# Side-chain changes in a minibinder against UPF0201 protein KEJ40_04795

The target was the UPF0201 protein KEJ40_04795 from a Candidatus Bathyarchaeota archaeon. Its site, formed by several loops and neighbouring helices, faced a 64-residue minibinder.

Target sequence: MQNVRIKVTASVNPTEDPSKVLKALKNLFPKIEFRLVGEDPFKIYIGEAEGLQPLERLKDLWRVERIRAAAREYMRRHRVGGVYTLFFHKQAAYVGRASFAEAEGESPLGPISLEVSCDDPDSLLSWITEGI

Starting binder sequence: QLYFYDNPLMKDPKEAVRELARLAAKFKGDSRRWRVLKRNLREFLRANGYSPRQIDRIIRDIFQ

Co-folded model of the target and the binder:
Amino acid sequence: MQNVRIKVTASVNPTEDPSKVLKALKNLFPKIEFRLVGEDPFKIYIGEAEGLQPLERLKDLWRVERIRAAAREYMRRHRVGGVYTLFFHKQAAYVGRASFAEAEGESPLGPISLEVSCDDPDSLLSWITEGI
Amino acid sequence: QLYFYDNPLMKDPKEAVRELARLAAKFKGDSRRWRVLKRNLREFLRANGYSPRQIDRIIRDIFQ
């Protein structure tokens, strides 16, 4: 499993506190550095990383919360080619929970979006959900 | 998921409404930005317990 590339984004709306949106991001991706870019009302945090290590917190959260099978099926539904796209509710992330949104539009103020790709997407899926 | 009373990611309520009003005035005539600002204000007011009628009135007053 090679060339793991990660991009995480989250909109920062004018009604939202940027430091709290950053906390939600760091709760799921503590090893990714985020930069705030753009201007109101289109501000967005962007974080990019490579390798599996930045995904380890997410893998652990899914194990602890006993949702690995649900996460596996979610990732299969949200894969195009070698790229997985996952959406998380910002409010849940703020309290340390990895709660899926089924589509980007389910979150009125926008989700946390994870885009991850690699050369072997099936091995990535197996690794992050631990097993079959 | 019941979020009508408090969204932990939000700014202080008075500050948030004031900021949206400021941005609405700054970008008057910019339909793309106004659309996003209206959506933000609606969601914010709904999360803080405002009725649909109250929300419509506030939107109308700010985005005139």

Initially, a binder loop ran alongside target residues Pro14 to Asp17 and placed the binder's Leu9 against target Lys20, Lys90, Gln91 and Tyr94. Two binder helices met the target loops around Thr15, Pro41 and Pro108. All structures were modelled, and the effects on binding are computed estimates that have not been tested by experiment. Each design was made from, and compared with, the best design so far.

## N7D/L9F

The N7D/L9F design came out behind the start in the prediction. In the binder loop, Phe9 kept the leucine's contacts and also reached target Glu16, Val21 and Ala24. Asp7, however, exchanged contact with target Gln91 for a position near the negatively charged Glu16. Either charge repulsion or the larger ring may have been responsible.

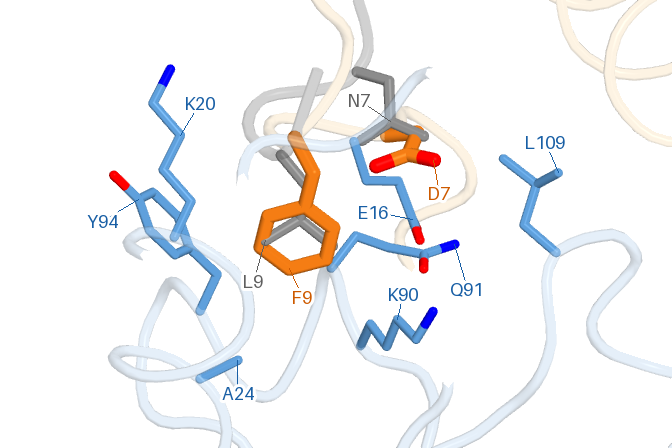
N7D and L9F, with old side chains in gray and new ones in orange, near target Glu16, Lys20, Gln91 and Tyr94 in blue. In every panel, a dashed line is a polar contact in that particular model; the text counts only contacts that most of the models share.

## R32F/N40D

Combining R32F and N40D in the second helix was inferior by the score. Binder Arg32 had rested against target Phe42, whereas Phe32 found no lasting partner. Asp40 hydrogen-bonded to target Thr15 instead of Asn13. The binder also shifted, and its Pro8 lost contacts with target Lys20 and Tyr94, which may have outweighed the new bonds.

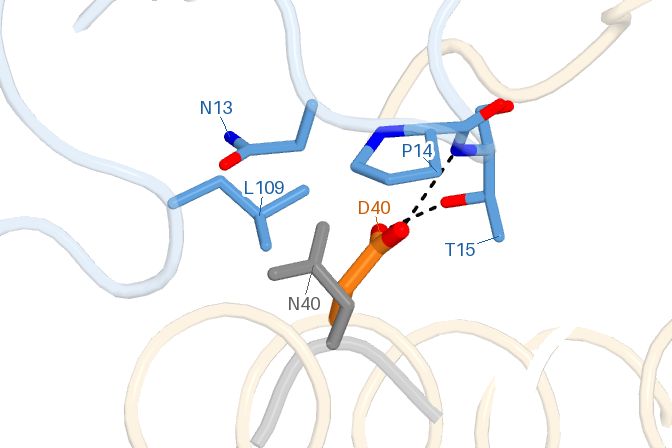
N40D beside target Asn13, Pro14 and Thr15.

## R33Y/F44N

The prediction placed R33Y/F44N behind the starting design. Both second-helix positions kept their partners, Tyr33 lying against target Pro41 and Phe42, and Asn44 against Thr15. Elsewhere, binder Leu9 parted from target Gln91 and binder Ala16 from Thr15, suggesting an indirect cost.

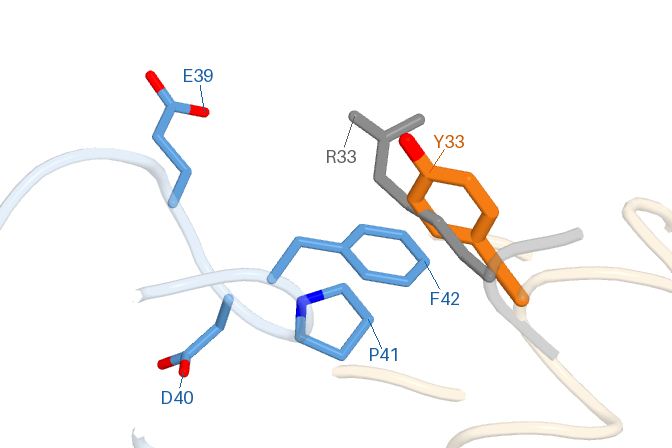
R33Y with the target loop from Glu39 to Phe42.

## E19I/R33M

E19I/R33M was far inferior by the score. It removed a first-helix acid near target Asp40 and replaced the arginine that had lain against target Pro41 and Phe42. Relieving like charges is usually helpful, but the complex could not be modelled reliably, so contacts offered no explanation.

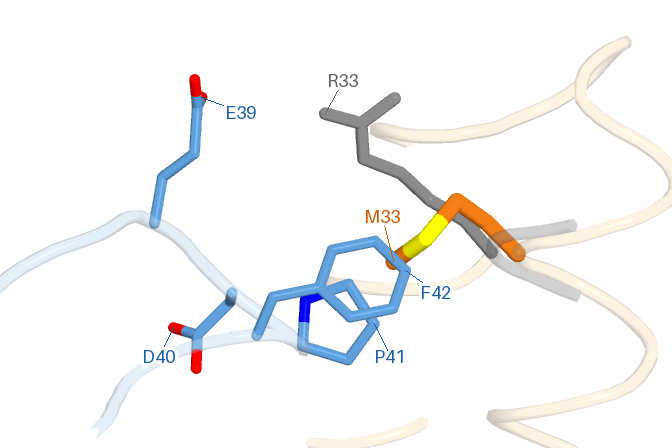
R33M laid onto the earlier design's pose, near target Pro41 and Phe42.

## L9S/N40P

With L9S and N40P, the binder fell far behind in the prediction, and its placement became uncertain. Serine probably could not fill the space that Leu9 had occupied among target Lys20, Lys90, Gln91 and Tyr94. Proline removed the amide that had bonded to target Asn13 and may have distorted the second helix.

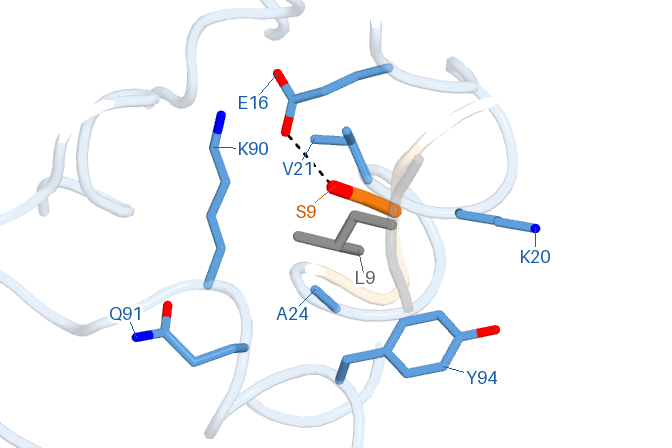
L9S among target Lys20, Lys90, Gln91 and Tyr94.

## R33Y/L37A

Pairing R33Y with L37A proved far inferior by the score and gave no dependable pose. Both original side chains had met target Pro41. Since Tyr33 had preserved that contact earlier, shortening Leu37 was a plausible source of the damage, although it was not tested alone.

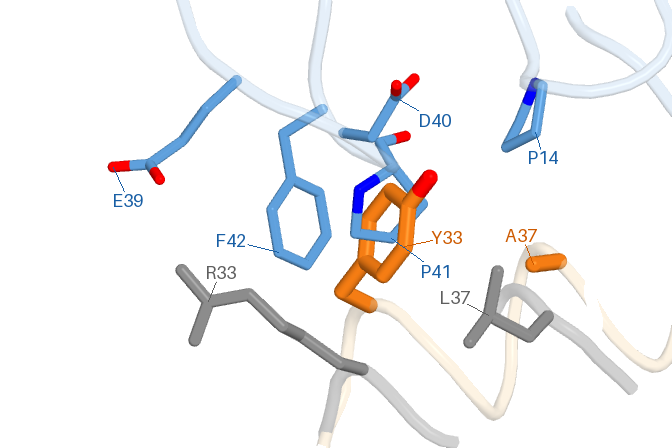
R33Y and L37A superimposed on the earlier pose, with target Pro14, Pro41 and Phe42.

## Q1M/L23K

Q1M/L23K came out far behind in the prediction. The binder's first residue lost a marginal contact with target His89. In the first helix, Lys23 formed a salt bridge with target Asp40 but gave up the leucine's packing against Pro14. Ion pairs must compete with water, and this one may have been poor compensation for a nonpolar contact.

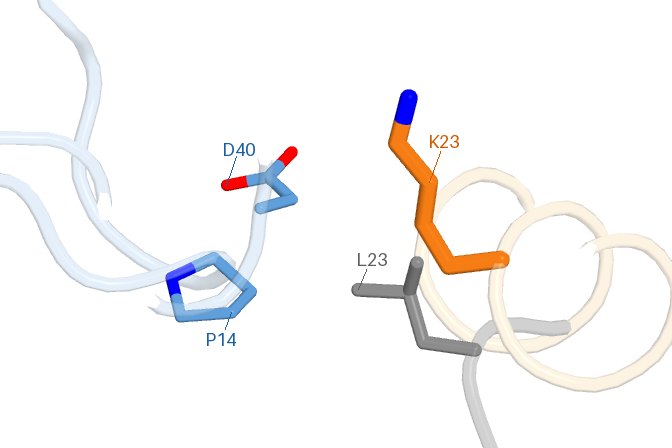
L23K with target Pro14 and Asp40.

## E43Y/F44N

E43Y/F44N was superior by the score, and both changes were carried forward. Like the glutamate before it, binder Tyr43 lay against target Pro108 and Leu109, a nonpolar patch probably better suited to a ring. Asn44 retained contact with target Thr15. Elsewhere, binder Phe27 reached target Glu39 and binder Arg33 bonded to the backbone of Asp40, although some packing on Thr15 and the hydrogen bond to target Asn13 disappeared. Neither change could be credited alone.

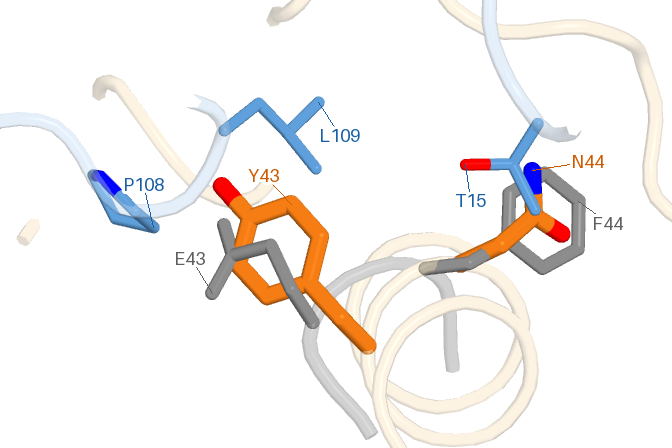
E43Y and F44N near target Thr15, Pro108 and Leu109.

## E19D/L37P

Against this new best design so far, E19D/L37P was far inferior by the score. Binder Asp19 had no steady partner, and Pro37 only grazed target Pro14 and Thr15, whereas leucine had packed against Pro41. Binder Phe27 and Arg33 both lost target Glu39. Proline lacks the backbone hydrogen that a helix needs and may have disturbed this face.

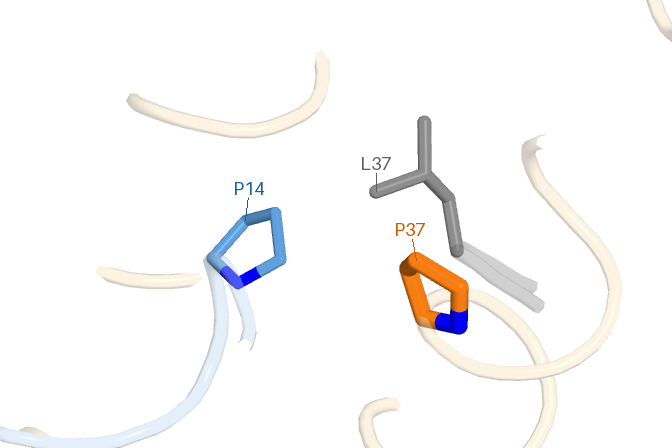
L37P near target Pro14, with the old binder laid onto the new pose.

## M10K/Y43F

The M10K/Y43F design came out behind in the prediction. Binder Met10 had rested on target Leu109, while lysine merely brushed Thr15 and Lys20. Phe43 still covered target Pro108 and Leu109. Lost nonpolar packing in the binder loop was a likely cause, though a role for the tyrosine hydroxyl could not be excluded.

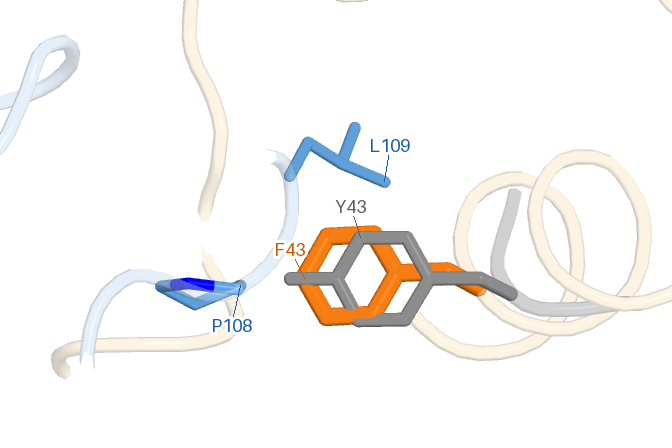
Y43F beside target Pro108 and Leu109.

## L9F/Y43E

By the score, L9F/Y43E was far inferior. Binder Phe9 again added target Glu16 and Ala24 to its contacts, but the restored Glu43 no longer engaged target Pro108 and Leu109. This was consistent with a preference for a ring at position 43, although Phe9, present in an earlier losing design, may have shared the blame.

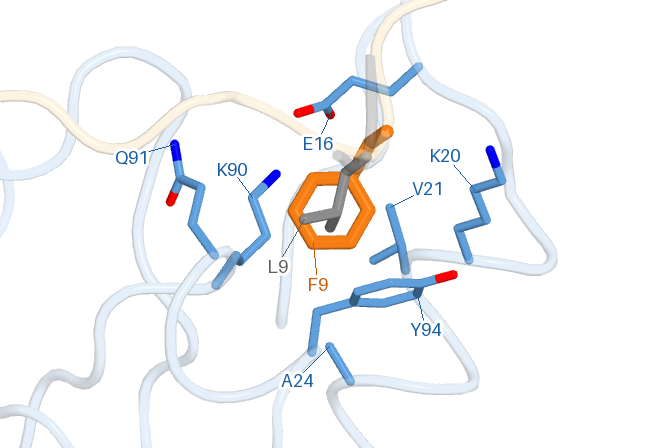
L9F among target Glu16, Lys20, Ala24 and Tyr94.

## M10V/L20R

M10V/L20R left the binder far behind in the prediction, without a reliable pose. Valine shortened the loop side chain that had reached target Leu109. Arginine put a charge in the first helix where Leu20 had covered target Pro14 and Thr15, a surface that probably offered it little compensation.

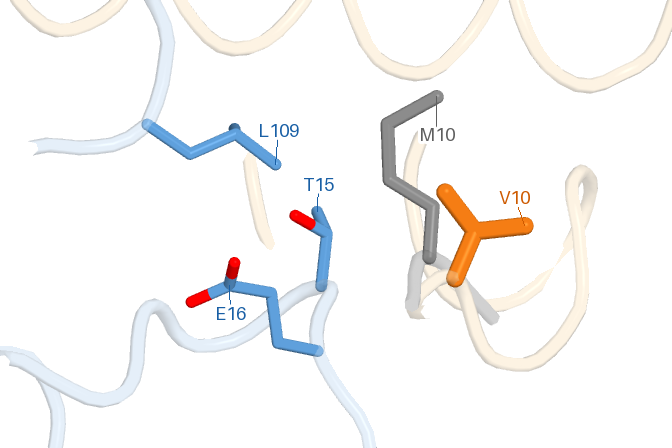
M10V near target Thr15, Glu16 and Leu109.

## N40Y/N44Q

Enlarging two second-helix residues through N40Y/N44Q was inferior by the score. Tyr40 kept contact with target Asn13 and Pro14, added a hydrogen bond to Asn13 and reached Leu109. Gln44 only skimmed target Thr15, against which asparagine had packed. These mixed gains and losses did not clearly explain the result.

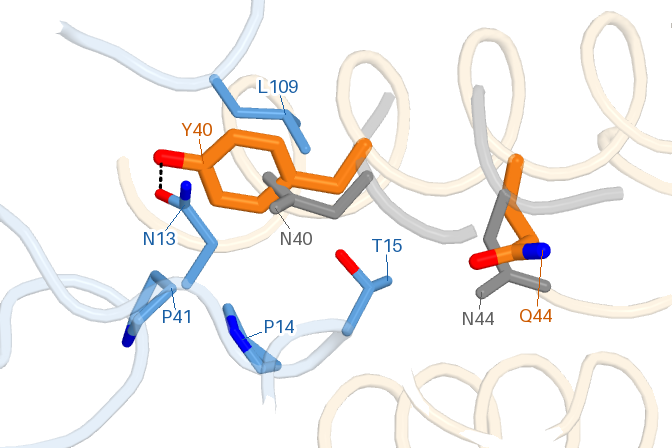
N40Y and N44Q with target Asn13, Pro14, Thr15 and Leu109.

## L20E/F27V

The prediction put L20E/F27V far behind, and no trustworthy arrangement emerged. Burying glutamate where binder Leu20 had met target Pro14 and Thr15 would probably be costly, as suspected for arginine. Valine simultaneously removed the first-helix ring that had touched target Glu39.

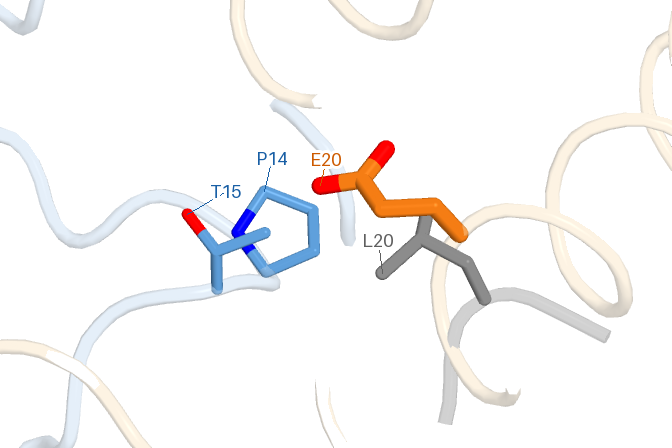
L20E beside target Pro14 and Thr15.

## Q1N/M10L

The Q1N/M10L design came out ahead in the prediction and became the best design so far, with E43Y/F44N retained. Binder position 1 had no steady contact before or after. Leu10 exchanged the methionine's packing on target Leu109 for glancing contacts with Thr15, Glu16, Lys20 and Leu109. The contacts did not account for the gain, although a less flexible nonpolar side chain might have steadied the loop.

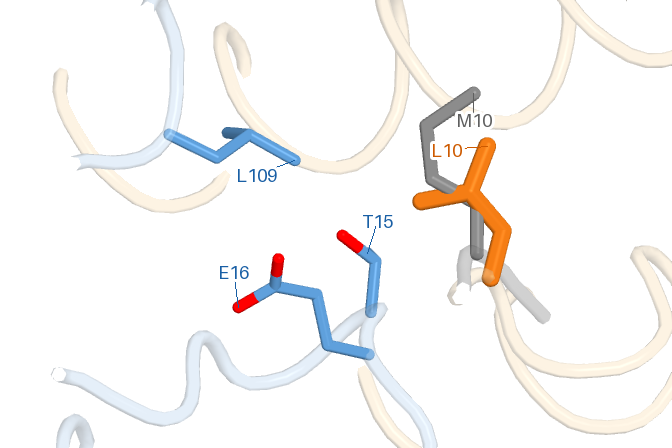
M10L near target Thr15, Glu16 and Leu109.

## K11E/L37W

Adding K11E/L37W made the design far inferior by the score and left its pose unresolved. Binder Lys11 had bonded to the backbone of target Pro14 and lain along Glu16 and Asp17, where glutamate would probably be repelled. Tryptophan may also have been too bulky for the place of Leu37 against target Pro14 and Pro41.

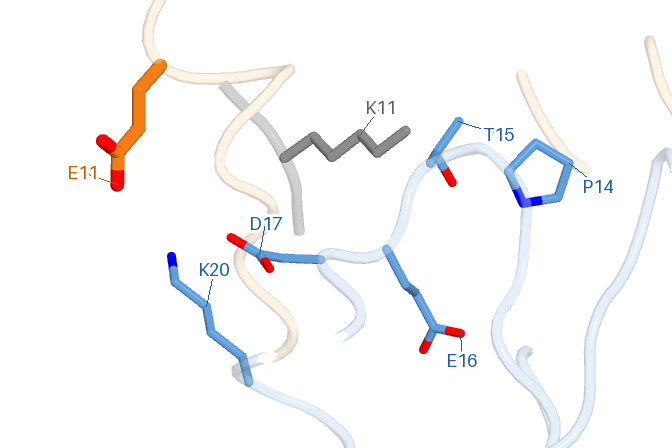
K11E laid onto the earlier pose, alongside target Pro14, Thr15, Glu16 and Asp17.

## N7D/N40D

N7D/N40D finished behind in the prediction. Binder Asp7 kept its contact with target Gln91 and added a hydrogen bond, while Asp40 stayed against target Asn13 but lost the asparagine's bond to Thr15. That loss, or extra negative charge near an acidic target loop, may have explained the decline.

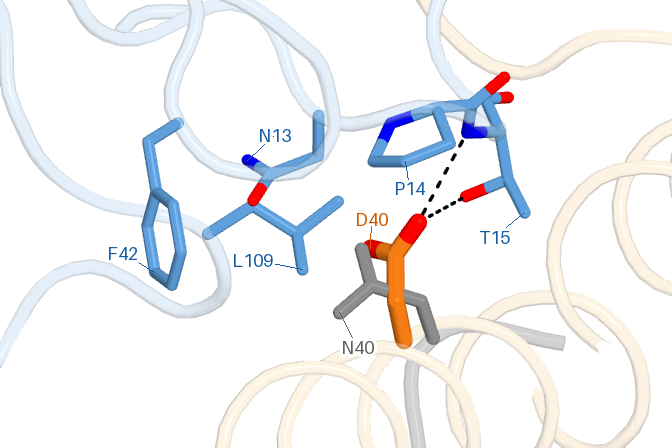
N40D with target Asn13, Pro14, Thr15 and Phe42.

## L20M/L41K

The L20M/L41K pair was far inferior by the score and could not be placed with confidence. Methionine preserved nonpolar character opposite target Pro14 and Thr15 but altered the shape. Binder Leu41 had scarcely touched Thr15, so lysine there may instead have upset the binder's own packing.

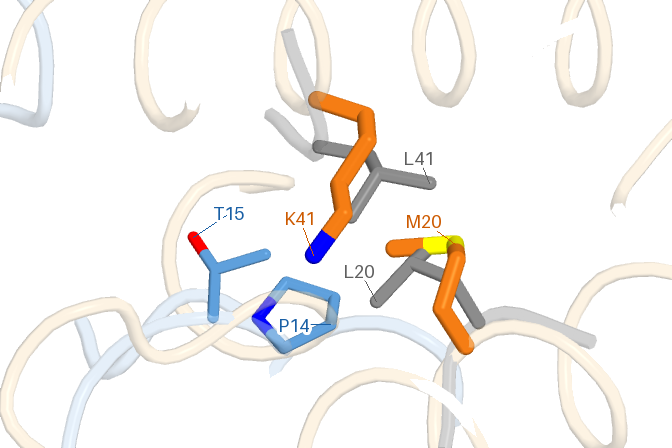
L20M and L41K superimposed on the earlier pose, near target Pro14 and Thr15.

## D6E/L20Y

D6E/L20Y came out far behind in the prediction. Binder Glu6 lost the backbone hydrogen bond that aspartate had made with target Gln91. Tyr20 kept the leucine's contacts and bonded to the backbone of target Thr15, which also traded a hydrogen bond from binder Asn40 for one from Asn44. A loosened loop or crowding by the ring could have been responsible.

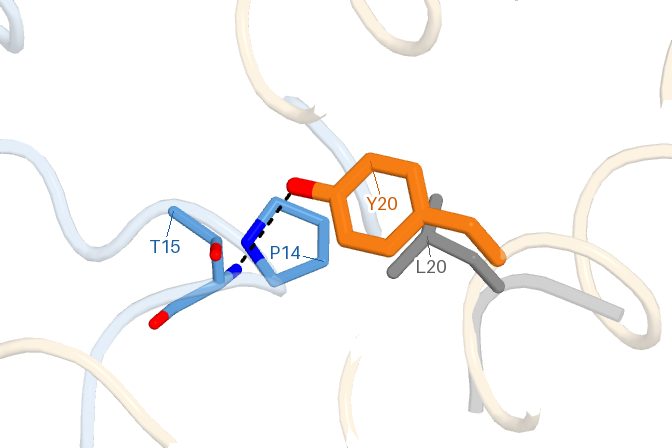
L20Y beside target Pro14 and Thr15.

## Q1N/M10L/E43Y/F44N and the preferences of the site

The best design overall carried Q1N/M10L/E43Y/F44N. It was far superior to the start by the score, and its interface was predicted with confidence.

Final binder sequence: NLYFYDNPLLKDPKEAVRELARLAAKFKGDSRRWRVLKRNLRYNLRANGYSPRQIDRIIRDIFQ

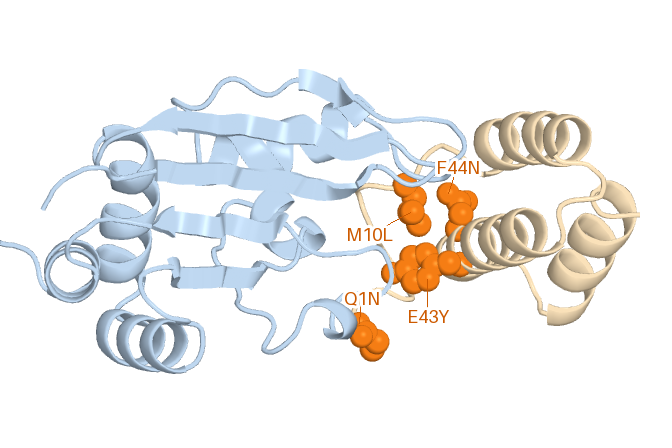
The final complex, with the target in pale blue, the binder in pale orange and the Q1N/M10L/E43Y/F44N side chains as orange spheres.

The predictions favored a binder loop that hydrogen-bonded through its backbone to target Thr15, Asp17, Lys20 and Gln91. Within that loop, they preferred Leu9 against target Lys90 and Tyr94, a nonpolar leucine at position 10, and Lys11 beside the target's acidic Glu16 and Asp17.

On the helices, the favored arrangement gathered binder Leu20, Leu23 and Leu37 around target Pro14, with binder Val36 against target Phe42 and binder Lys26 and Phe27 at target Asp40. Small neutral amides at binder positions 40 and 44 met target Asn13 and Thr15, while an aromatic Tyr43 covered target Pro108 and Leu109.

Because changes came in pairs, each single-residue preference remains an inference. Within that limit, the predictions argued against replacing binder Leu20, resizing Leu9 or Leu37, placing proline in the second helix, or introducing acids at positions 7, 11 and 40. They favored keeping fitted nonpolar contacts over exchanging them for charged side chains, even where a new salt bridge formed.